# Shaping a minibinder against a putative Fis-like DNA-binding protein

The target was a putative Fis-like DNA-binding protein from Moraxellaceae.

Target sequence: MMTPIPPTMTQQENTPLYNEVKKMVESYFMHLNGEQTTNMYETFLHEFEKPLLVAVMKHTRNNQSKAAQTLGLNRGTLRTKLKTHGLL

Starting binder sequence: SRKVLRKHAALIGVTLAVQFVEEQMRKNGASEDLVGILEDLLEMHEEARREYEQAVREAEAAQ

Backbone model:
Amino acid sequence: MMTPIPPTMTQQENTPLYNEVKKMVESYFMHLNGEQTTNMYETFLHEFEKPLLVAVMKHTRNNQSKAAQTLGLNRGTLRTKLKTHGLL
Amino acid sequence: SRKVLRKHAALIGVTLAVQFVEEQMRKNGASEDLVGILEDLLEMHEEARREYEQAVREAEAAQ
């Protein structure tokens, strides 16, 4: 055991998604090294959404209804996101 | 380096997408669509990692 786990101790064989996300975000802030950012939320949202949308549209062969169903989005919301990411 | 920051954010984003799909598979089962989506995301993740590491090497060489 190298590092104590937060008060809600995690078993060694079980690595929660929360901890992986936290570690990656902390690493990003370390690379920032005090630089200012004004749109971090939009940056991470964009970088998360785009690969997911690309993969889903590929596997649904650009069927927007099926893609929306797969993602749990209504078609209008999906179309807006596709336009925002230049995928439509 | 701004390039390093961009590639790092891209790597973080695709890694989160991988983990999101893995969580959906855990909660809802590994449908054929989710498995295929995950496979493509893992390929994108490997590419993003290579690009990030290359950007880091370039930034270190320029110092």

Every structure and binding outcome described here was predicted by computation, not measured.

## Trial 1: G13H

G13H seemed to diminish predicted affinity sharply, and the starting design remained the parent sequence. G13, in the binder's first helix, had only grazed target E47 and F48. With histidine there, the binder could not be placed reliably, so no new contacts could be read. The likely inference is that this close approach left no room for a ring.

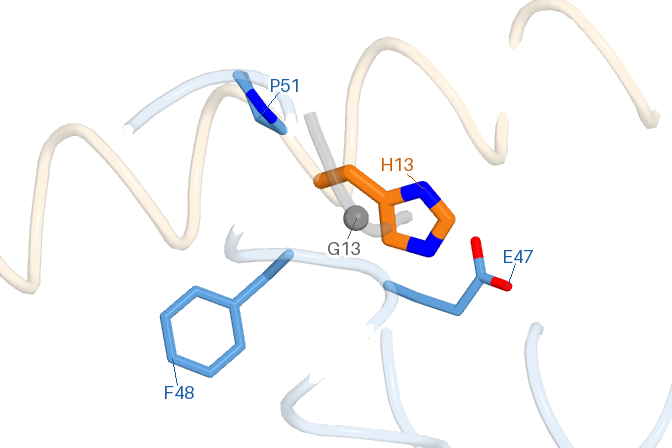
G13H beside target E47, F48 and P51, with the old side chain gray, the new one orange and target residues blue. In every panel, a dashed line is a polar contact in that particular model; some don't hold up in repeat predictions, and the text doesn't count them.

## Trial 2: Q19L

There was reason to expect that Q19L made binding stronger. The first-helix glutamine had rested against target L17 and E20, whereas leucine touched L17 alone. Pairing two nonpolar side chains probably counted for more than the E20 contact. The swap entered the parent sequence.

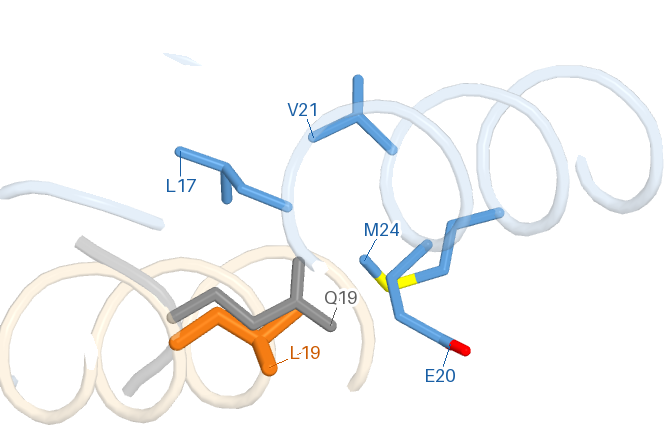
Q19L with target L17, E20, V21 and M24.

## Trial 3: V18I

With V18I, the parent sequence was predicted to be merely matched as a binder. Neither side chain at this first-helix position made lasting contact with the target. Binder V4 gained a contact with target H31, to no evident benefit, and the swap was set aside.

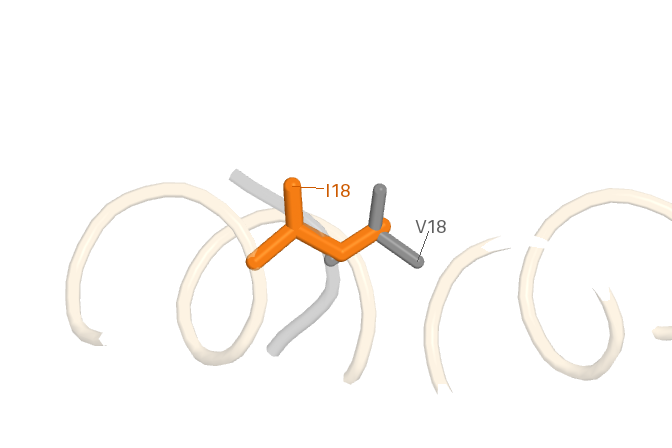
V18I, with no target residue near enough to be drawn.

## Trial 4: L19E

In silico, the L19E variant's affinity declined relative to the parent sequence. Glutamate still lay against target L17, but it brought a charge to a nonpolar partner, with the target's acidic E20 nearby. This would explain why leucine, which was retained, fared better here than either glutamine or glutamate.

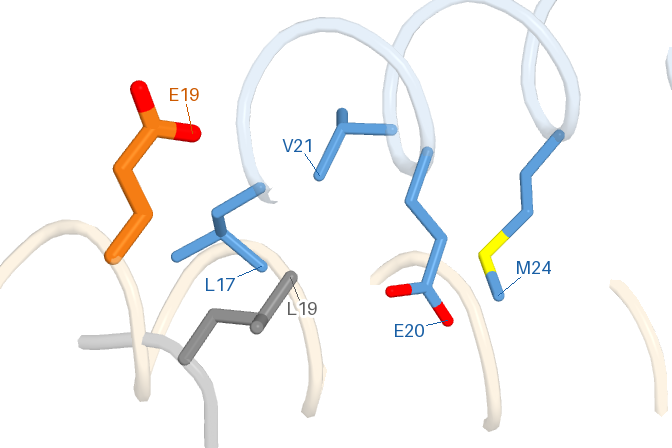
L19E with target L17, E20, V21 and M24.

## Trial 5: G36E

With G36E in place, the target was predicted to be engaged as well as by the parent sequence. In the binder's second helix, the G36 backbone had hydrogen-bonded to target H59. Glutamate also bonded to that histidine and leaned against it.

Nearby, binder D33 traded its salt bridge with target K66 for a hydrogen bond to H59, while binder D40 lost its own bond to H59. The gains and losses apparently cancelled, and glycine stayed.

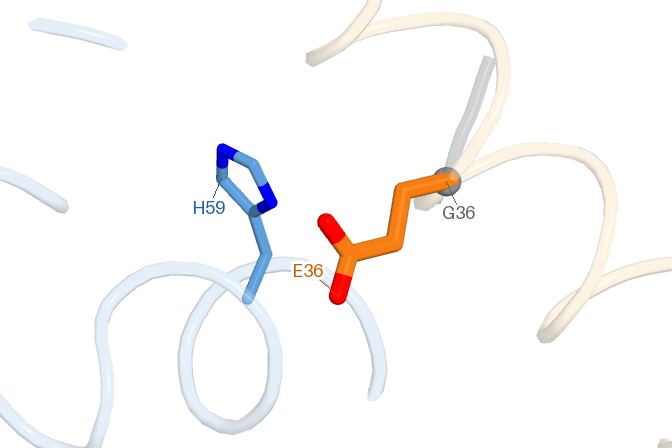
G36E at target H59, with the old binder superimposed on the new pose.

## Trial 6: I12E

I12E seemed to leave computed affinity intact. The first-helix isoleucine had nestled against target M24, Y28 and F44. Glutamate kept only M24 and sat near the like charge of target E20.

The binder shifted, losing contacts from its L5 and H8 to target Y28, while its A9, L16 and A17 gained target E47, E20 and P51, respectively. This repositioning may have offset otherwise unfavorable chemistry. The swap was not kept.

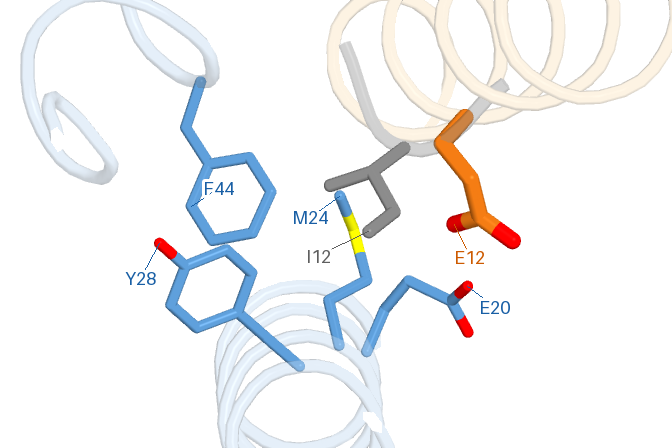
I12E with target E20, M24, Y28 and F44.

## Trial 7: F20N

F20N was expected to make binding weaker. The phenylalanine ring, on the first helix, had lain against target F48 and L52, whereas the small, polar asparagine scarcely reached F48. A hydrophobic patch was probably left poorly covered, and the parent sequence kept F20.

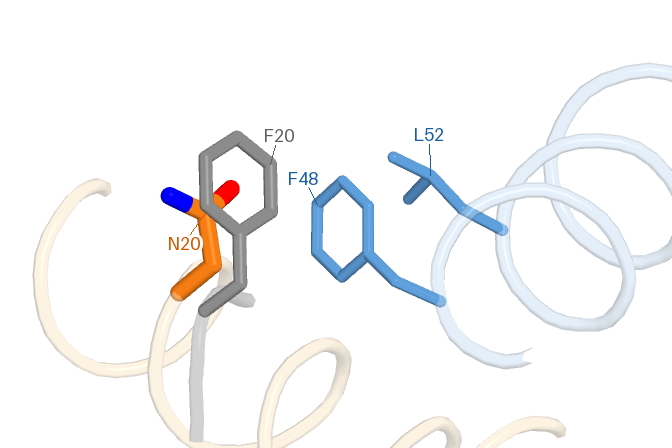
F20N with target F48 and L52.

## Trial 8: I37L

Against I37L, the parent sequence was predicted to remain the better binder, and it was retained. The second-helix isoleucine had contacted target A55, V56 and H59, but leucine missed H59. Binder G36 and D40 also lost their hydrogen bonds to that histidine, although binder D33 gained one. Since the two side chains are isomers, shape was the probable cause.

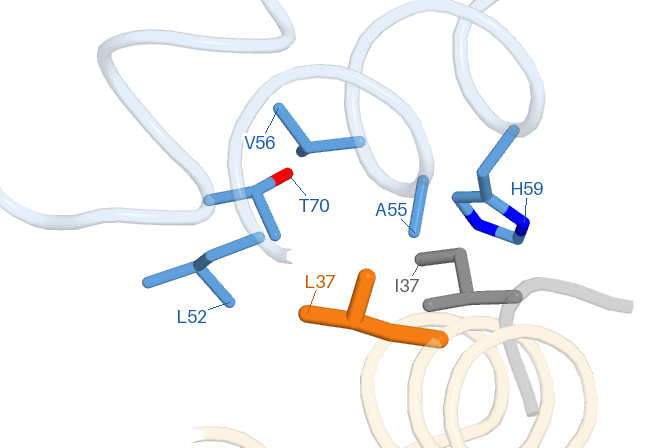
I37L with target L52, A55, V56, H59 and T70.

## Trial 9: V18I/I37M

The V18I/I37M variant's computed affinity improved over the parent sequence. Binder M37 preserved the contacts with target A55, V56 and H59, while binder I18 brushed target L17. Elsewhere, binder A17 gained target L52 and binder L34 gained target T70, though binder L41 drew away from target L52 and A55.

Flexible, unbranched methionine may have let the helices settle better without giving up H59 as leucine had. V18I alone had been neutral, which pointed to I37M or to cooperation between the swaps. Both were carried forward.

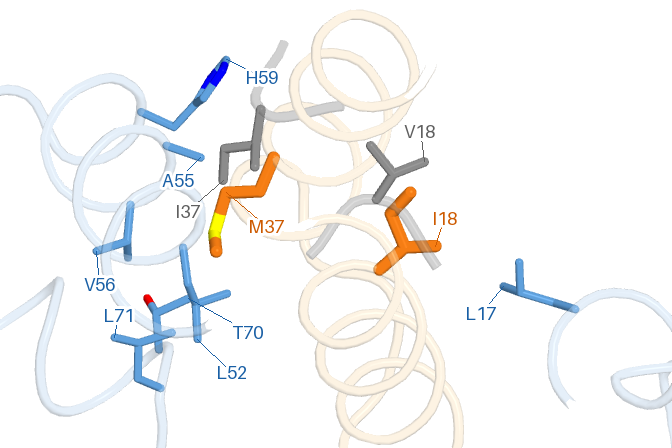
V18I/I37M with target L17, L52, A55, V56, H59, T70 and L71.

## Trial 10: F20V/D40E

With F20V/D40E in place, modelled engagement of the target was worse than with the parent sequence. Binder F20 by now spanned target F48, L52 and L71, of which valine reached only F48. On the second helix, E40 maintained aspartate's salt bridge to target K58 and touched target A55, but lost the hydrogen bond and packing with target H59. Either swap could have been responsible, and neither was kept.

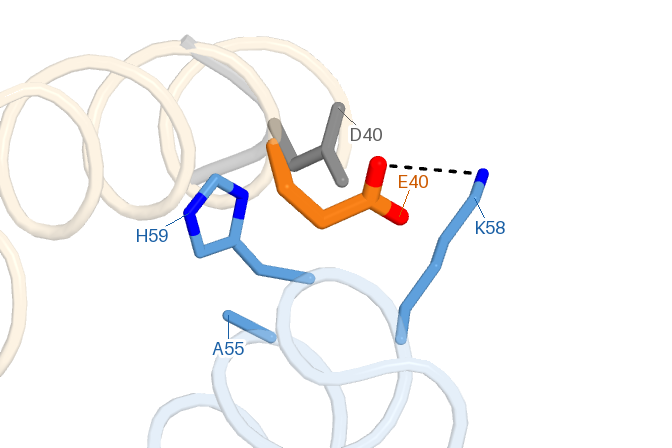
The D40E swap with target A55, K58 and H59.

## Trial 11: F20T

F20T seemed to lower predicted affinity. Like valine, threonine touched target F48 but fell short of L52 and L71, and binder L34 again lost target T70. Together with the asparagine result, this suggested that the patch called for a large hydrophobic side chain. Phenylalanine stayed.

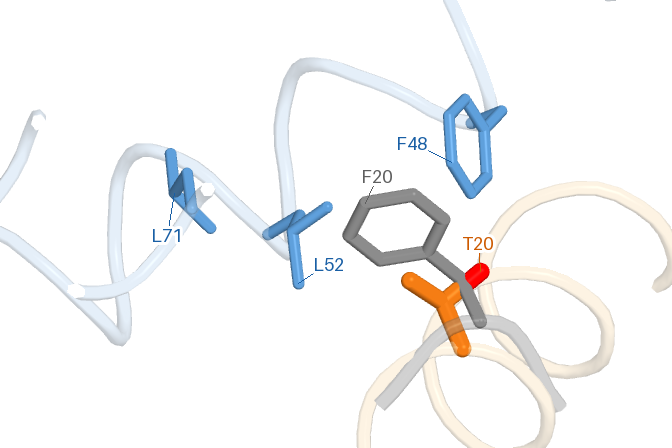
F20T with target F48, L52 and L71.

## Trial 12: H8L

There was reason to expect stronger binding from H8L. The first-helix histidine had contacted target M24, S27 and Y28 and hydrogen-bonded to the M24 backbone. Leucine kept those neighbors without the bond, and binder I12 lost touch with target Y28.

The contacts alone did not explain the gain, but leucine is plausibly easier than polar histidine to bury against methionine and tyrosine. H8L joined the parent sequence.

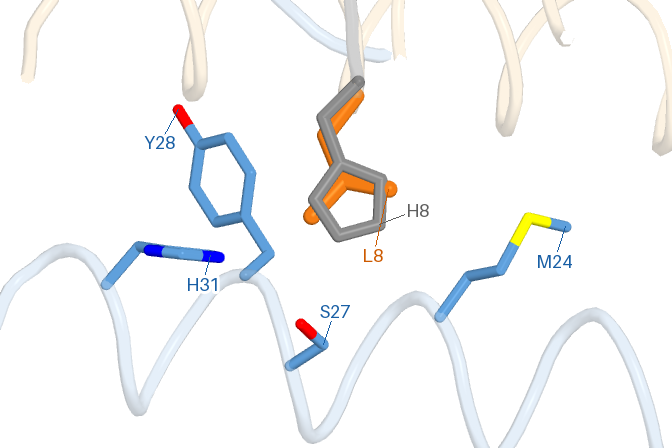
H8L with target M24, S27, Y28 and H31.

## Trial 13: E23H/D40T

E23H/D40T was predicted to match the parent sequence as a binder. Position 23, on the first helix, only skimmed target Q12 with either residue. Binder T40 gave up the salt bridge to target K58, but still hydrogen-bonded to target H59 and added a contact with A55. The salt bridge thus appeared dispensable, at least in this pairing. Neither swap was adopted.

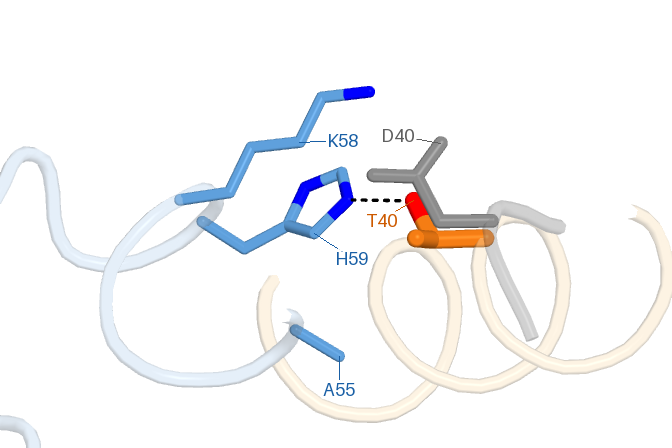
The D40T swap with target A55, K58 and H59.

## Trial 14: L8Y/L16H

In silico, the L8Y/L16H variant's affinity fell below that of the parent sequence. Binder Y8 retained leucine's partners, target M24, S27 and Y28. Farther along the first helix, L16 had bridged target V21 and F48, whereas histidine held only F48. The salt bridge from binder R49 to target E20 also disappeared.

A polar ring in a hydrophobic site was a plausible cause, but the tyrosine could not be ruled out. Both swaps were dropped.

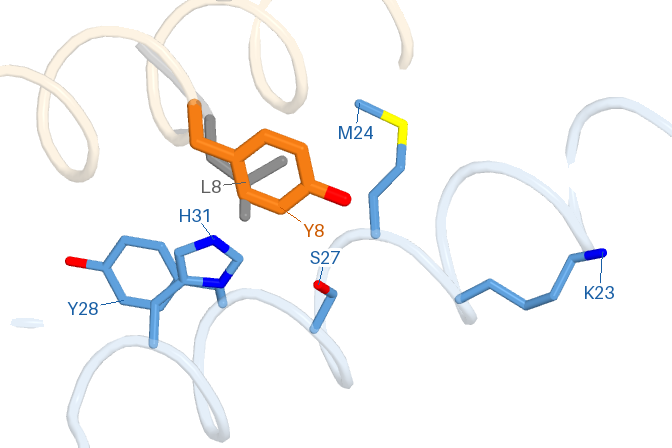
The L8Y swap with target K23, M24, S27, Y28 and H31.

## Trial 15: E23R

With E23R in place, the modelled binder engaged the target as well as the parent sequence did. Glutamate had made only glancing contact with target Q12, and arginine found no stable partner. Reversing the charge probably mattered little so near the edge of the interface. E23 was retained.

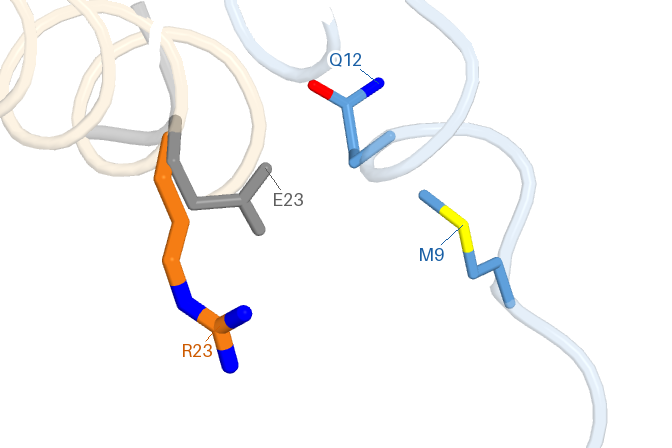
E23R with target M9 and Q12.

## Trial 16: L8M/I12Y

L8M/I12Y seemed to diminish predicted affinity greatly. Binder M8 kept target S27 and Y28 but exchanged M24 for H31. Binder I12 had fitted against target M24, V25 and F44, whereas tyrosine touched only M24. Binder V4, L5 and T15 also lost target H31, L32 and M24, respectively.

Because glutamate had been tolerated at position 12 in an earlier parent sequence, tyrosine's bulk was a likelier problem than its polarity, although neither swap was tested alone. Both were discarded.

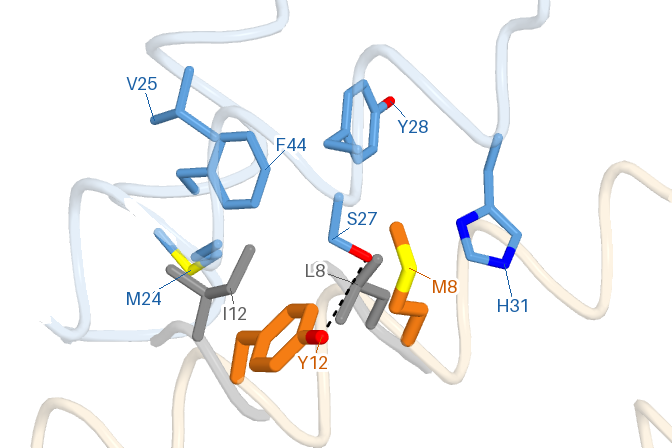
L8M/I12Y with target M24, V25, S27, Y28, H31 and F44.

## Trial 17: D33L

D33L was expected to make binding neither stronger nor weaker. Near the start of the second helix, aspartate's salt bridge to target K66 gave way to leucine's packing against target H59, T60 and T70, while binder L34 lost T70. One kind of interaction apparently replaced another of similar worth, and D33 stayed.

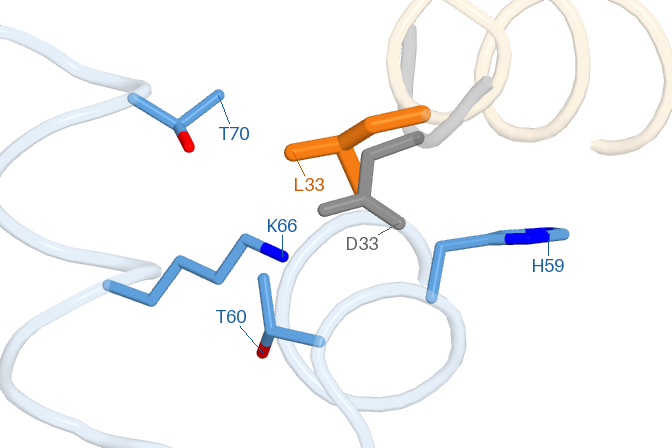
D33L with target H59, T60, K66 and T70.

## Trial 18: G36A

With G36A, the parent sequence was predicted to be equalled as a binder. Alanine rested against target H59 in place of glycine's backbone hydrogen bond. As with glutamate earlier, the position seemed to accept a side chain without profiting from it. The swap was not adopted.

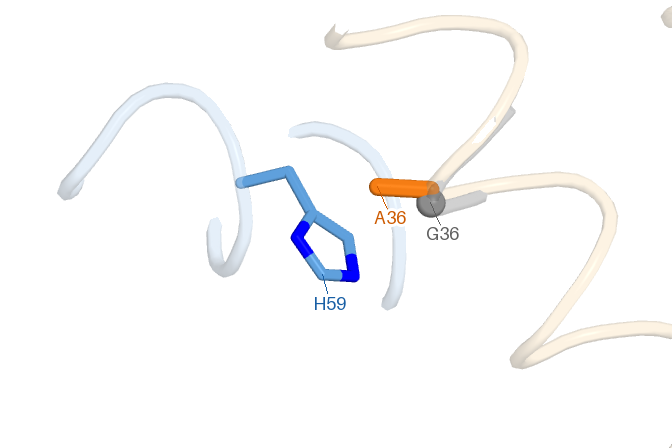
G36A beside target H59.

## Trial 19: E46R

The E46R variant's computed affinity was on par with that of the parent sequence. Neither residue at this second-helix position held a contact with the target, which probably explained the indifference to charge. Binder V4 lost target H31 at no apparent cost, and E46 was retained.

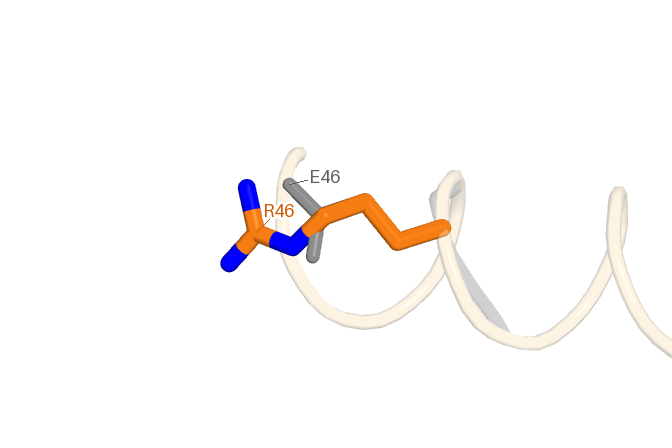
E46R, with no target residue close enough to be shown.

## What the target wants from a binder

The best design came from trial 12 and carried H8L/V18I/Q19L/I37M. It was predicted to bind far better than the starting design, with a confidently modelled interface.

Final binder sequence: SRKVLRKLAALIGVTLAILFVEEQMRKNGASEDLVGMLEDLLEMHEEARREYEQAVREAEAAQ

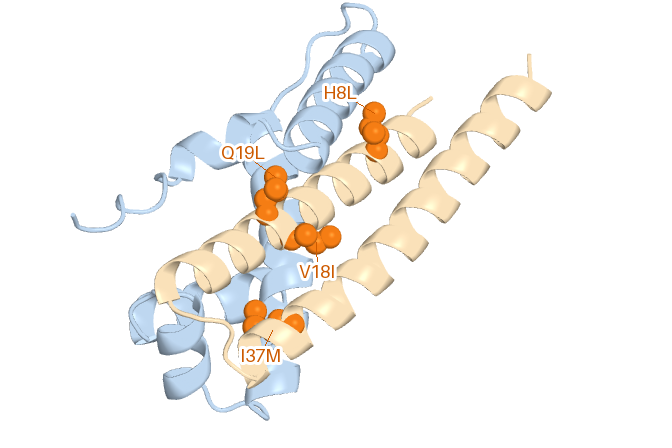
The final complex, with the target pale blue, the binder pale orange and the side chains changed by H8L/V18I/Q19L/I37M as orange spheres.

The predictions favored a hydrophobic face along the binder's first helix. Leucine suited position 8, against target M24, S27 and Y28, and position 19, against target L17. Binder F20 covered target F48, L52 and L71, and every variant with a smaller residue there fared worse. Between these positions, the aliphatic I12 and L16 met target F44 and F48, respectively, although the case for keeping them rested on paired swaps.

On the second helix, the predictions favored methionine at position 37, introduced together with I18, reaching target A55, V56 and H59. Binder D33, G36 and D40 supplied polar contacts with target K58, H59 and K66, but each proved replaceable in at least one variant. Charge at binder positions 23 and 46 made little difference.

The predictions argued most strongly against a bulky histidine in place of binder G13 and against L8M/I12Y. They also disfavored a negative charge at position 19, leucine at 37 and L8Y/L16H. Overall, the modelled target rewarded well-fitted nonpolar side chains more than any single salt bridge or hydrogen bond.